# Fitting a nanobody to a DUF6907 domain

A tryptophan is the only aromatic residue in the site studied here, a patch of strands, acid-rich loops and helical segments on a DUF6907 domain-containing protein from an unclassified Microbacterium. The binder is a nanobody, with the binding loops CDR1, CDR2 and CDR3. All structures and binding outcomes here are predictions, with no affinity measurements behind them.

Target sequence: MTLTNGRIDAPCPVWCTGDHDASKDRRLTHRSNPAAVAAVERRGRLEDGPSIAVTVDLIVGLEQSHSELWVWLGPEDDASRGMAISFESAQRLSRALAQTLESAQQS

Starting nanobody: QVQLVESGGGLVQAGDSLRLSCAASGRTDSNDSMGWFRQALGKEREFVAVIKLSDGKTYYTDSVKGRFTISRDNAKNTVYLQMNSLKPEDTAVYYCARGVFLIRNGEPVERWTVYWGQGTQVTVSS

Backbone model:
Amino acid sequence: MTLTNGRIDAPCPVWCTGDHDASKDRRLTHRSNPAAVAAVERRGRLEDGPSIAVTVDLIVGLEQSHSELWVWLGPEDDASRGMAISFESAQRLSRALAQTLESAQQS
Amino acid sequence: QVQLVESGGGLVQAGDSLRLSCAASGRTDSNDSMGWFRQALGKEREFVAVIKLSDGKTYYTDSVKGRFTISRDNAKNTVYLQMNSLKPEDTAVYYCARGVFLIRNGEPVERWTVYWGQGTQVTVSS
Repeated sequence: MTLTNGRIDAPCPVWCTGDHDASKDRRLTHRSNPAAVAAVERRGRLEDGPSIAVTVDLIVGLEQSHSELWVWLGPEDDASRGMAISFESAQRLSRALAQTLESAQQS
Repeated sequence: QVQLVESGGGLVQAGDSLRLSCAASGRTDSNDSMGWFRQALGKEREFVAVIKLSDGKTYYTDSVKGRFTISRDNAKNTVYLQMNSLKPEDTAVYYCARGVFLIRNGEPVERWTVYWGQGTQVTVSS
């Protein structure tokens, strides 16, 4: 889907929701529907005794500007702890997570 | 797709109250938020109030804290904005919004998958 505003706009990828903000900088950022992952986050160091656990939603989504595709991930309630990583890095992270979880399940 | 329909705007005097409503149609995601943004003539659209639909947690811009209250009706997919002690500076088109809002220091600073209503005018005269 492409926004029409009398200017040349980049076409929307199929995953883009079409919610574009035609700001003063004239840049368009495409964003996907995010995945929200309910999580329990440990606060504090493991070595310091019993941990404080809090619930948080982790957000994962695609964003693209100027043909650069990024995966954004981070806590919904504190965007400063999030990050944008390349698509390839997200693929590597996904594989590393799966391997790590498999190791924890082995007796 | 989501449709948002605002109502309740109008012309009032300073000090008056108004209640805005926003009815959402379409699928509800438990992780979504709904809220209100406003745009005064010649200005950028700004955050007013947001409520997270899953747990009811609310966020307000500083200039409306203590005067405006956002609330929801879980059964009707509807949110309300009770606006008390209105000031001429509150004059704007008020837009209902729905999506995932990322929070920094108690404010939505980034948004994902946002749907907008068509807006309702609120005018507060001196």

Residues are numbered sequentially along each chain, not by an antibody scheme. Each trial makes substitutions in the incumbent, the best nanobody so far, and is judged against it.

## Trial 1: V100A and F101Y

V100A shortens a CDR3 side chain, and F101Y adds a hydroxyl to its neighbour. The starting design has no reliable pose, so neither old residue has known contacts.

The variant is thought to be less able to bind the target. It too lacks a reliable pose, leaving no structural explanation, and the start remains the incumbent.

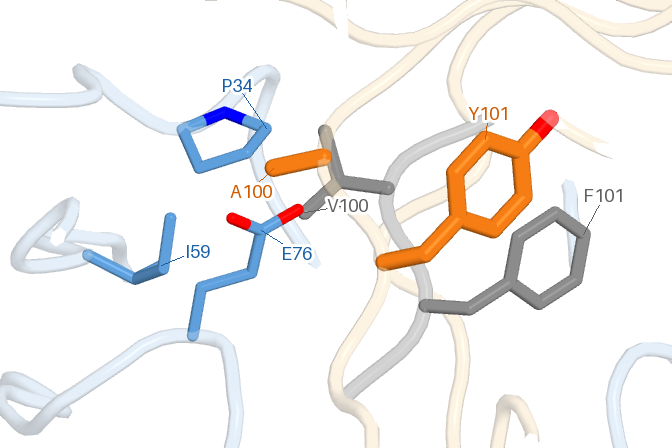
V100A and F101Y beside target P34, I59 and E76, with old side chains gray, new ones orange and target residues blue. In every panel, a dashed line is a polar contact in that particular model; the text counts only contacts that most of the models share.

## Trial 2: R111F and T113R

R111F trades a charge for an aromatic ring, while T113R puts a long, positive side chain nearby in CDR3. Again, the old residues have no established partners.

The model says the pair strengthens the interface, and both are carried forward. A credible pose appears, with binder R113 hydrogen-bonding to target N33 and binder F111 grazing target R31. Arginine's reach may help seat the loop, though the two effects cannot be separated.

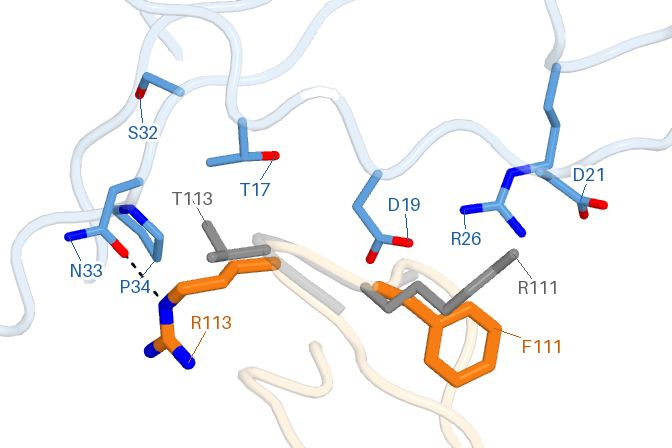
T113R and R111F with target T17, D19, D21, R26, S32, N33 and P34.

## Trial 3: R113Q

R113Q replaces the arginine bonded to target N33 with a shorter, neutral side chain that can still form hydrogen bonds.

Predicted affinity is lower than the incumbent's, and the pose becomes uncertain. Since nothing else changes, polarity alone seems insufficient here: arginine's length or charge probably matters. R113 stays.

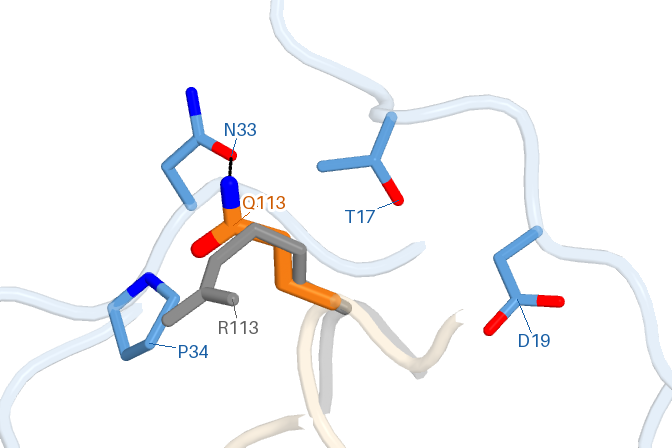
R113Q with target T17, D19, N33 and P34.

## Trial 4: V100I and I103W

Both substitutions enlarge CDR3 side chains. Binder V100 rests against target P34 and I59. Binder I103 touches target D77 and forms backbone-to-backbone hydrogen bonds with E76 and A79.

From what the model says, the pair likely has little effect on binding, so neither is kept. Both residues retain their contacts, and W103 also lies against target E76. Binder N31 meets target A36, and the backbone of binder F111 bonds to target R31. The contacts do not explain why these additions bring no advantage.

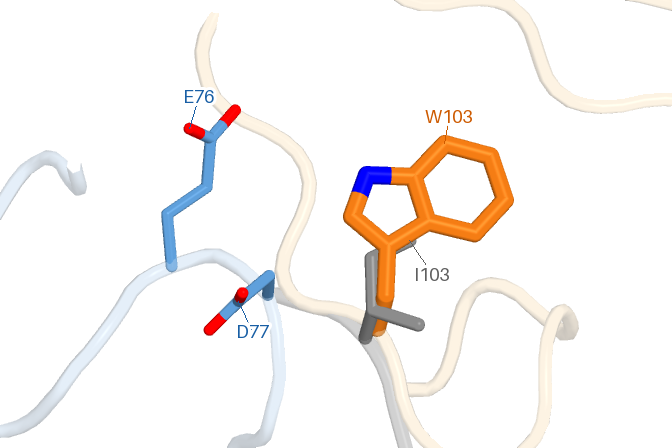
I103W with target E76 and D77.

## Trial 5: R104V and W112F

In CDR3, R104V replaces an arginine that only brushes target S80. W112F shrinks a ring system nestled among target R31, P34, G61, L62 and W72.

Engineered into the incumbent, the pair is predicted to loosen binding and is dropped. V104 settles on target A79, but F112 misses L62, and binder L102 loses target I59 and E76. A smaller ring may support the surrounding interface less well, although either substitution could be responsible.

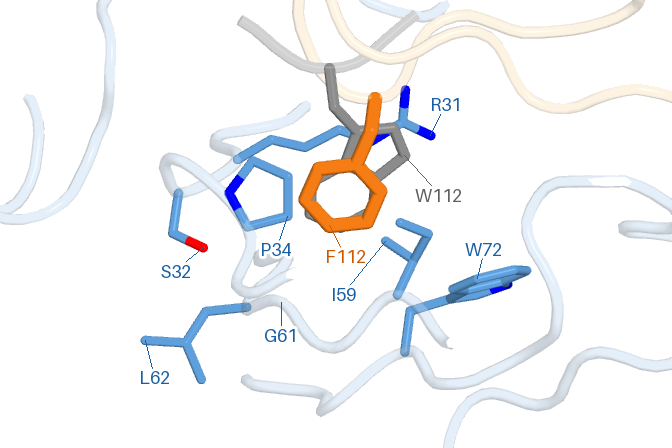
W112F with target R31, S32, P34, I59, G61, L62 and W72.

## Trial 6: F101E and E110I

F101E puts an acid where CDR3 lightly touches target E76. E110I removes the acid that forms a salt bridge with target R31.

This variant is thought to be far less able to bind, and is discarded. No dependable pose remains. Repulsion from target E76 and loss of the salt bridge are both plausible causes.

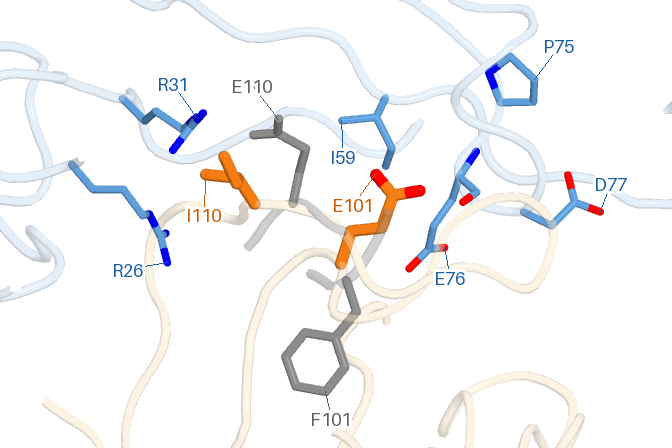
E110I and F101E, laid onto the earlier design's pose, with target R26, R31, I59, P75, E76 and D77.

## Trial 7: F101Y and L102A

F101Y adds a hydroxyl to the ring at the edge of target E76. L102A cuts back a CDR3 leucine that lies against target I59, W72 and E76.

The model says the pair greatly weakens the interface, and the incumbent stands. The variant cannot be placed reliably. Alanine probably leaves a hydrophobic patch uncovered, but F101Y, also present in trial 1, may contribute.

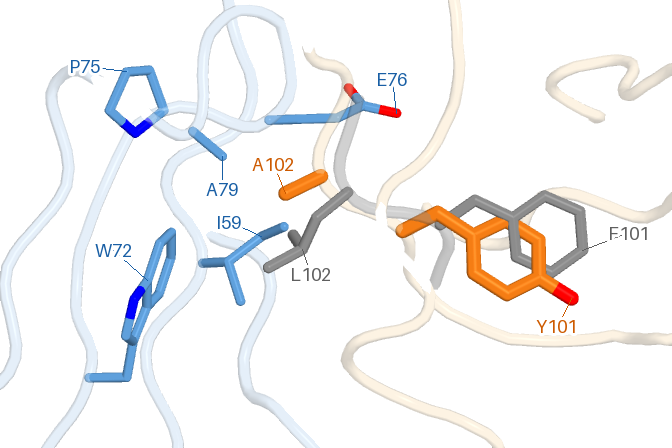
L102A and F101Y with target I59, W72, P75, E76 and A79.

## Trial 8: R104K and R113M

R104K preserves the positive charge that skims target S80. R113M replaces the partner of target N33 with a long, nonpolar side chain.

Computed affinity falls far below the incumbent's, so neither is kept. The pose is again unresolved. Methionine lacks arginine's charge and hydrogen-bond donors, making it the likelier cause in light of trial 3.

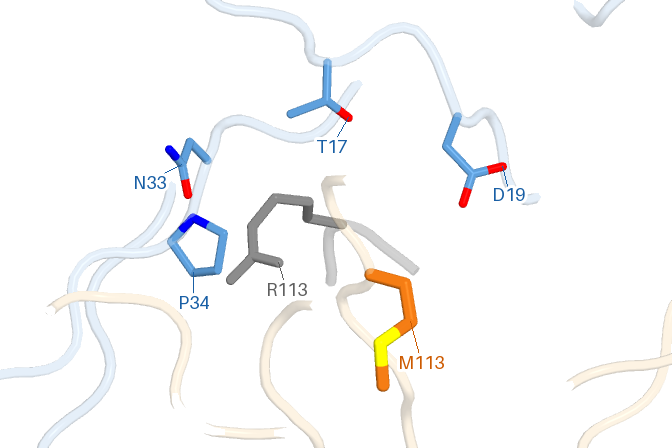
R113M with target T17, D19, N33 and P34.

## Trial 9: Y59N and W112Q

Y59N changes a CDR2 tyrosine in slight contact with target D77. W112Q puts an amide in place of the tryptophan lodged among target R31, P34, G61, L62 and W72.

From what the model says, the pair likely diminishes binding sharply, and it is set aside. No clear pose emerges. Losing the broad tryptophan surface is the more obvious explanation, though Y59N is not tested separately.

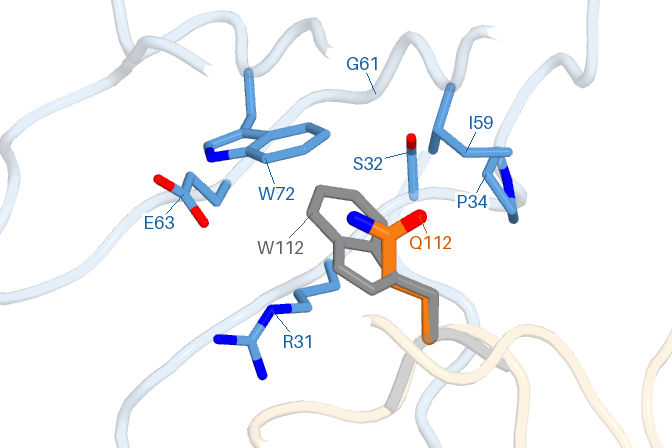
W112Q, laid onto the earlier design's pose, with target R31, S32, P34, I59, G61, E63 and W72.

## Trial 10: V100I and V114T

V100I enlarges the side chain on target P34 and I59. V114T adds polarity to a CDR3 residue that leans on target D19 and bonds to it through the backbone.

Built into the incumbent, the pair is predicted to tighten binding, and both are adopted. I100 keeps its partners, while T114 retains the bond but no longer presses on D19. The backbone of binder R113 now bonds to D19 too, and binder N31 reaches target A36. Threonine may suit an acidic neighbour better than valine does, but its share is not isolated.

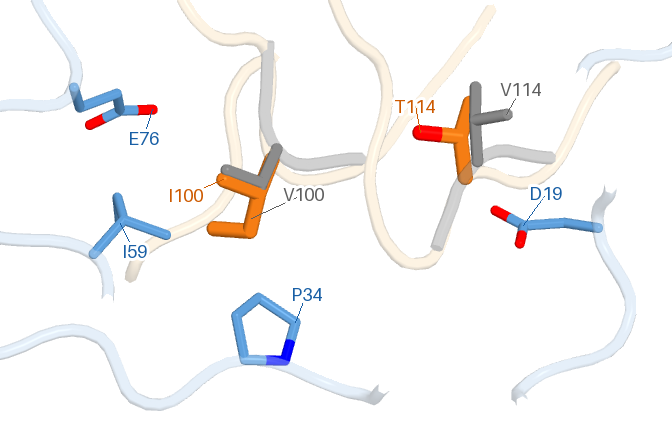
V100I and V114T with target D19, P34, I59 and E76.

## Trial 11: E110D

E110D shortens the CDR3 acid by one methylene group. The glutamate pairs with target R31 but also sits near the like charge of target E63.

The E110D variant is thought to be better able to bind, and becomes the incumbent. D110 keeps the salt bridge without crowding E63, and the backbone of binder F111 gains a hydrogen bond to target R31. The shorter acid probably preserves attraction while easing repulsion.

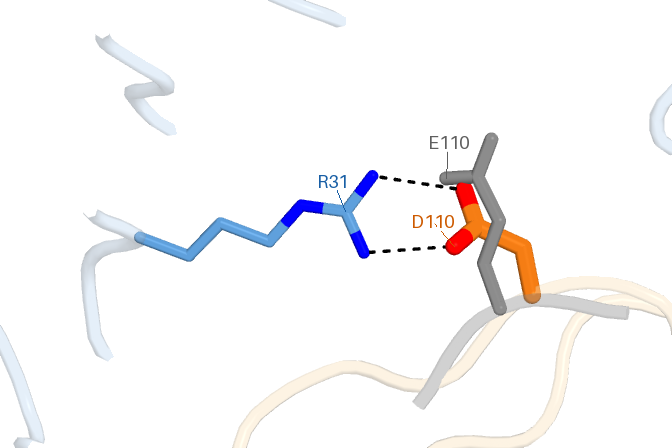
E110D with target R31.

## Trial 12: R113Q

R113Q is tried in a new setting. The arginine now lies along target T17 and N33, hydrogen-bonds to N33, and bonds to D19 through its backbone.

The model says the substitution severely weakens the interface, so arginine remains. Q113 holds T17 and D19 but loses N33. In CDR2, binder K52 also loses its salt bridge with target E76, suggesting that position 113 helps orient the whole nanobody.

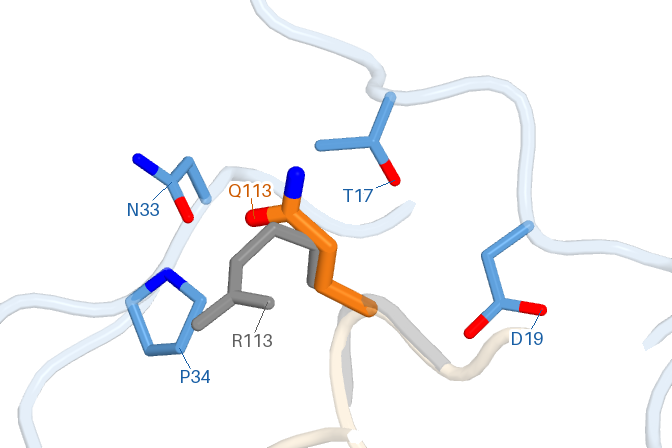
R113Q with target T17, D19, N33 and P34.

## Trial 13: D29S and R113Q

D29S alters a CDR1 residue with no persistent target contact. R113Q again replaces the arginine spanning target T17, D19 and N33.

Predicted affinity is far lower than the incumbent's, and both are dropped. S29 stays clear of the target. Q113 bonds to target N33 and touches P34, but gives up T17 and D19. Glutamine apparently makes some of arginine's contacts without managing them all together.

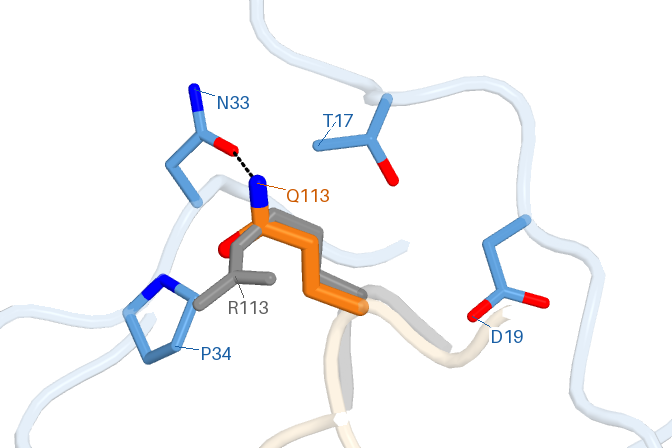
R113Q with target T17, D19, N33 and P34.

## Trial 14: N31T and L102Q

N31T changes the CDR1 residue resting on target A36. L102Q makes a polar side chain of the leucine covering target I59, W72, E76 and A79.

From what the model says, binding likely suffers badly, and the incumbent is unchanged. T31 only grazes target A36 and D57. Q102 hydrogen-bonds to target W72 and the P75 backbone but loses A79, while binder I103 loses a backbone bond to target D78. New hydrogen bonds seem a poor exchange for leucine's hydrophobic fit, though N31T may share the blame.

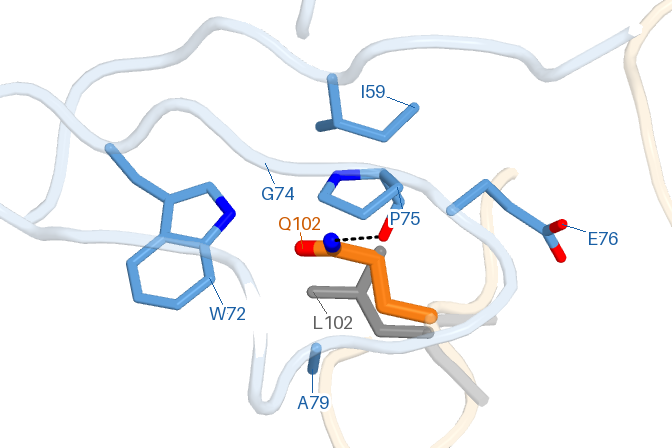
L102Q with target I59, W72, G74, P75, E76 and A79.

## Trial 15: I103W and R113Q

I103W enlarges a residue that touches target D77 and pairs its backbone with E76, D78 and A79. R113Q replaces the arginine at target T17, D19 and N33.

Introduced together, they are expected to loosen binding greatly, and neither is kept. W103 retains its contacts and adds packing and a hydrogen bond with target E76, whereas Q113 merely rests on D19. Given trial 12, the glutamine probably accounts for the decline.

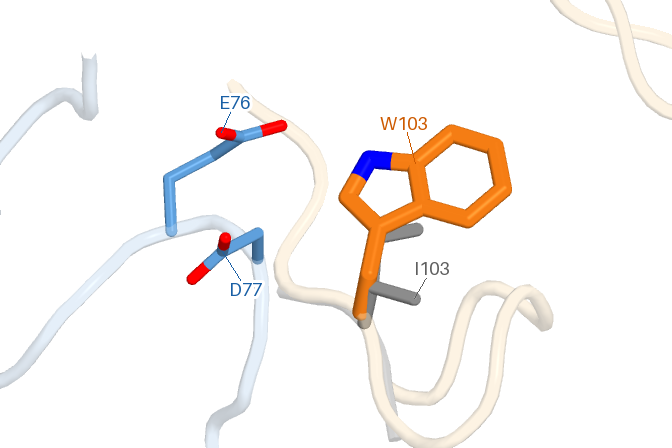
I103W with target E76 and D77.

## Trial 16: I103W and R104V

I103W again changes the residue running alongside target E76 to A79. R104V puts a compact hydrophobic group where arginine just reaches target S80.

The variant is thought to be better able to bind, and both substitutions are retained. W103 preserves the backbone bonds and spreads over target E76 and D77, while V104 fits against A79 and S80. Closer coverage of this stretch probably helps. Each has appeared before with other partners and no benefit, so the credit belongs to the pair.

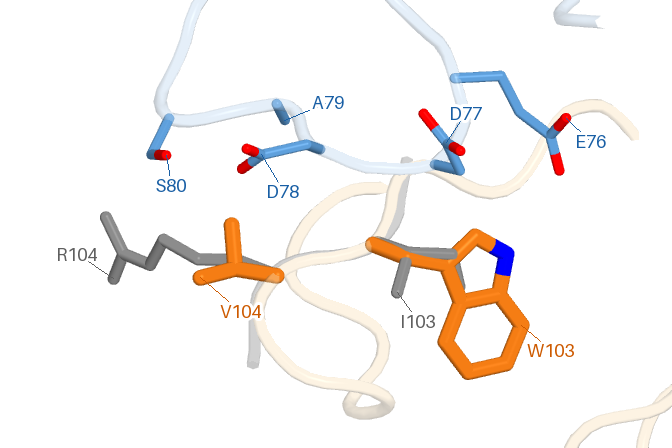
I103W and R104V with target E76, D77, D78, A79 and S80.

## Trial 17: Y59K and I100G

Y59K places a positive charge where CDR2 brushes target D77. I100G removes the side chain seated on target P34 and I59.

The model says the pair weakens the interface drastically, and it is discarded. There is no trustworthy pose to inspect. Glycine would leave a gap and make CDR3 more flexible, which could outweigh any attraction the lysine offers.

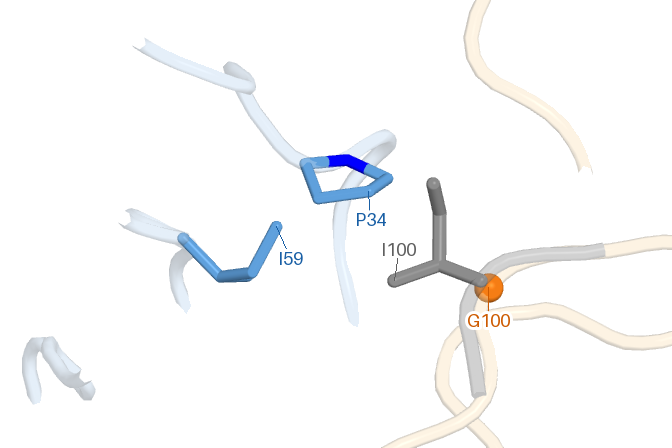
I100G with target P34 and I59.

## Trial 18: V104Y and D110K

V104Y puts a large ring where valine meets target A79 and S80. D110K reverses the charge paired with target R31.

Modelled affinity is far below the incumbent's, so neither is adopted. Y104 loses target A79. K110 finds a salt bridge with target E63 and touches W72, but sits near the positive R31, whose bond to the backbone of binder F111 disappears. Pairing with E63 seems no replacement for pairing with R31, although the tyrosine may also cost something.

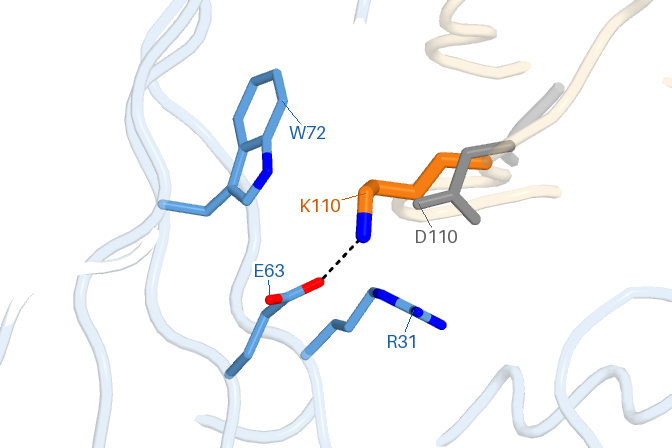
D110K with target R31, E63 and W72.

## What this target wants from a binder

The best design comes from trial 16 and carries V100I, I103W, R104V, E110D, R111F, T113R and V114T, all in CDR3. It has a confidently modelled interface and is predicted to bind far better than the start.

Final nanobody: QVQLVESGGGLVQAGDSLRLSCAASGRTDSNDSMGWFRQALGKEREFVAVIKLSDGKTYYTDSVKGRFTISRDNAKNTVYLQMNSLKPEDTAVYYCARGIFLWVNGEPVDFWRTYWGQGTQVTVSS

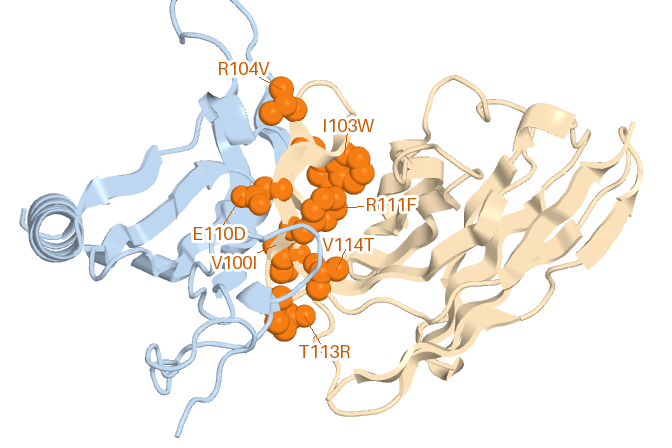
The whole final complex, with the target pale blue, the binder pale orange and side chains that differ from the start as orange spheres.

The predictions favor a hydrophobic centre, with binder I100 on target P34 and I59, L102 on target I59 and W72, and the broad W112 between target R31, P34 and W72. Beside it, binder W103 pairs backbones with the target's acidic loop, and the compact V104 covers target A79 and S80.

Around this centre, they favor a short acid at binder position 110 for target R31 and an arginine at 113 for target T17 and N33. The backbones of binder R113 and T114 hold target D19, and that of F111 holds target R31. From CDR2, binder K52 and K57 form salt bridges with target D57 and D77, respectively, though neither is tested by substitution.

The clearest thing to avoid is replacing binder R113. Paired substitutions also argue, less directly, against side chains smaller than valine at 100, smaller or polar ones at 102 and 112, and losing the negative charge at 110.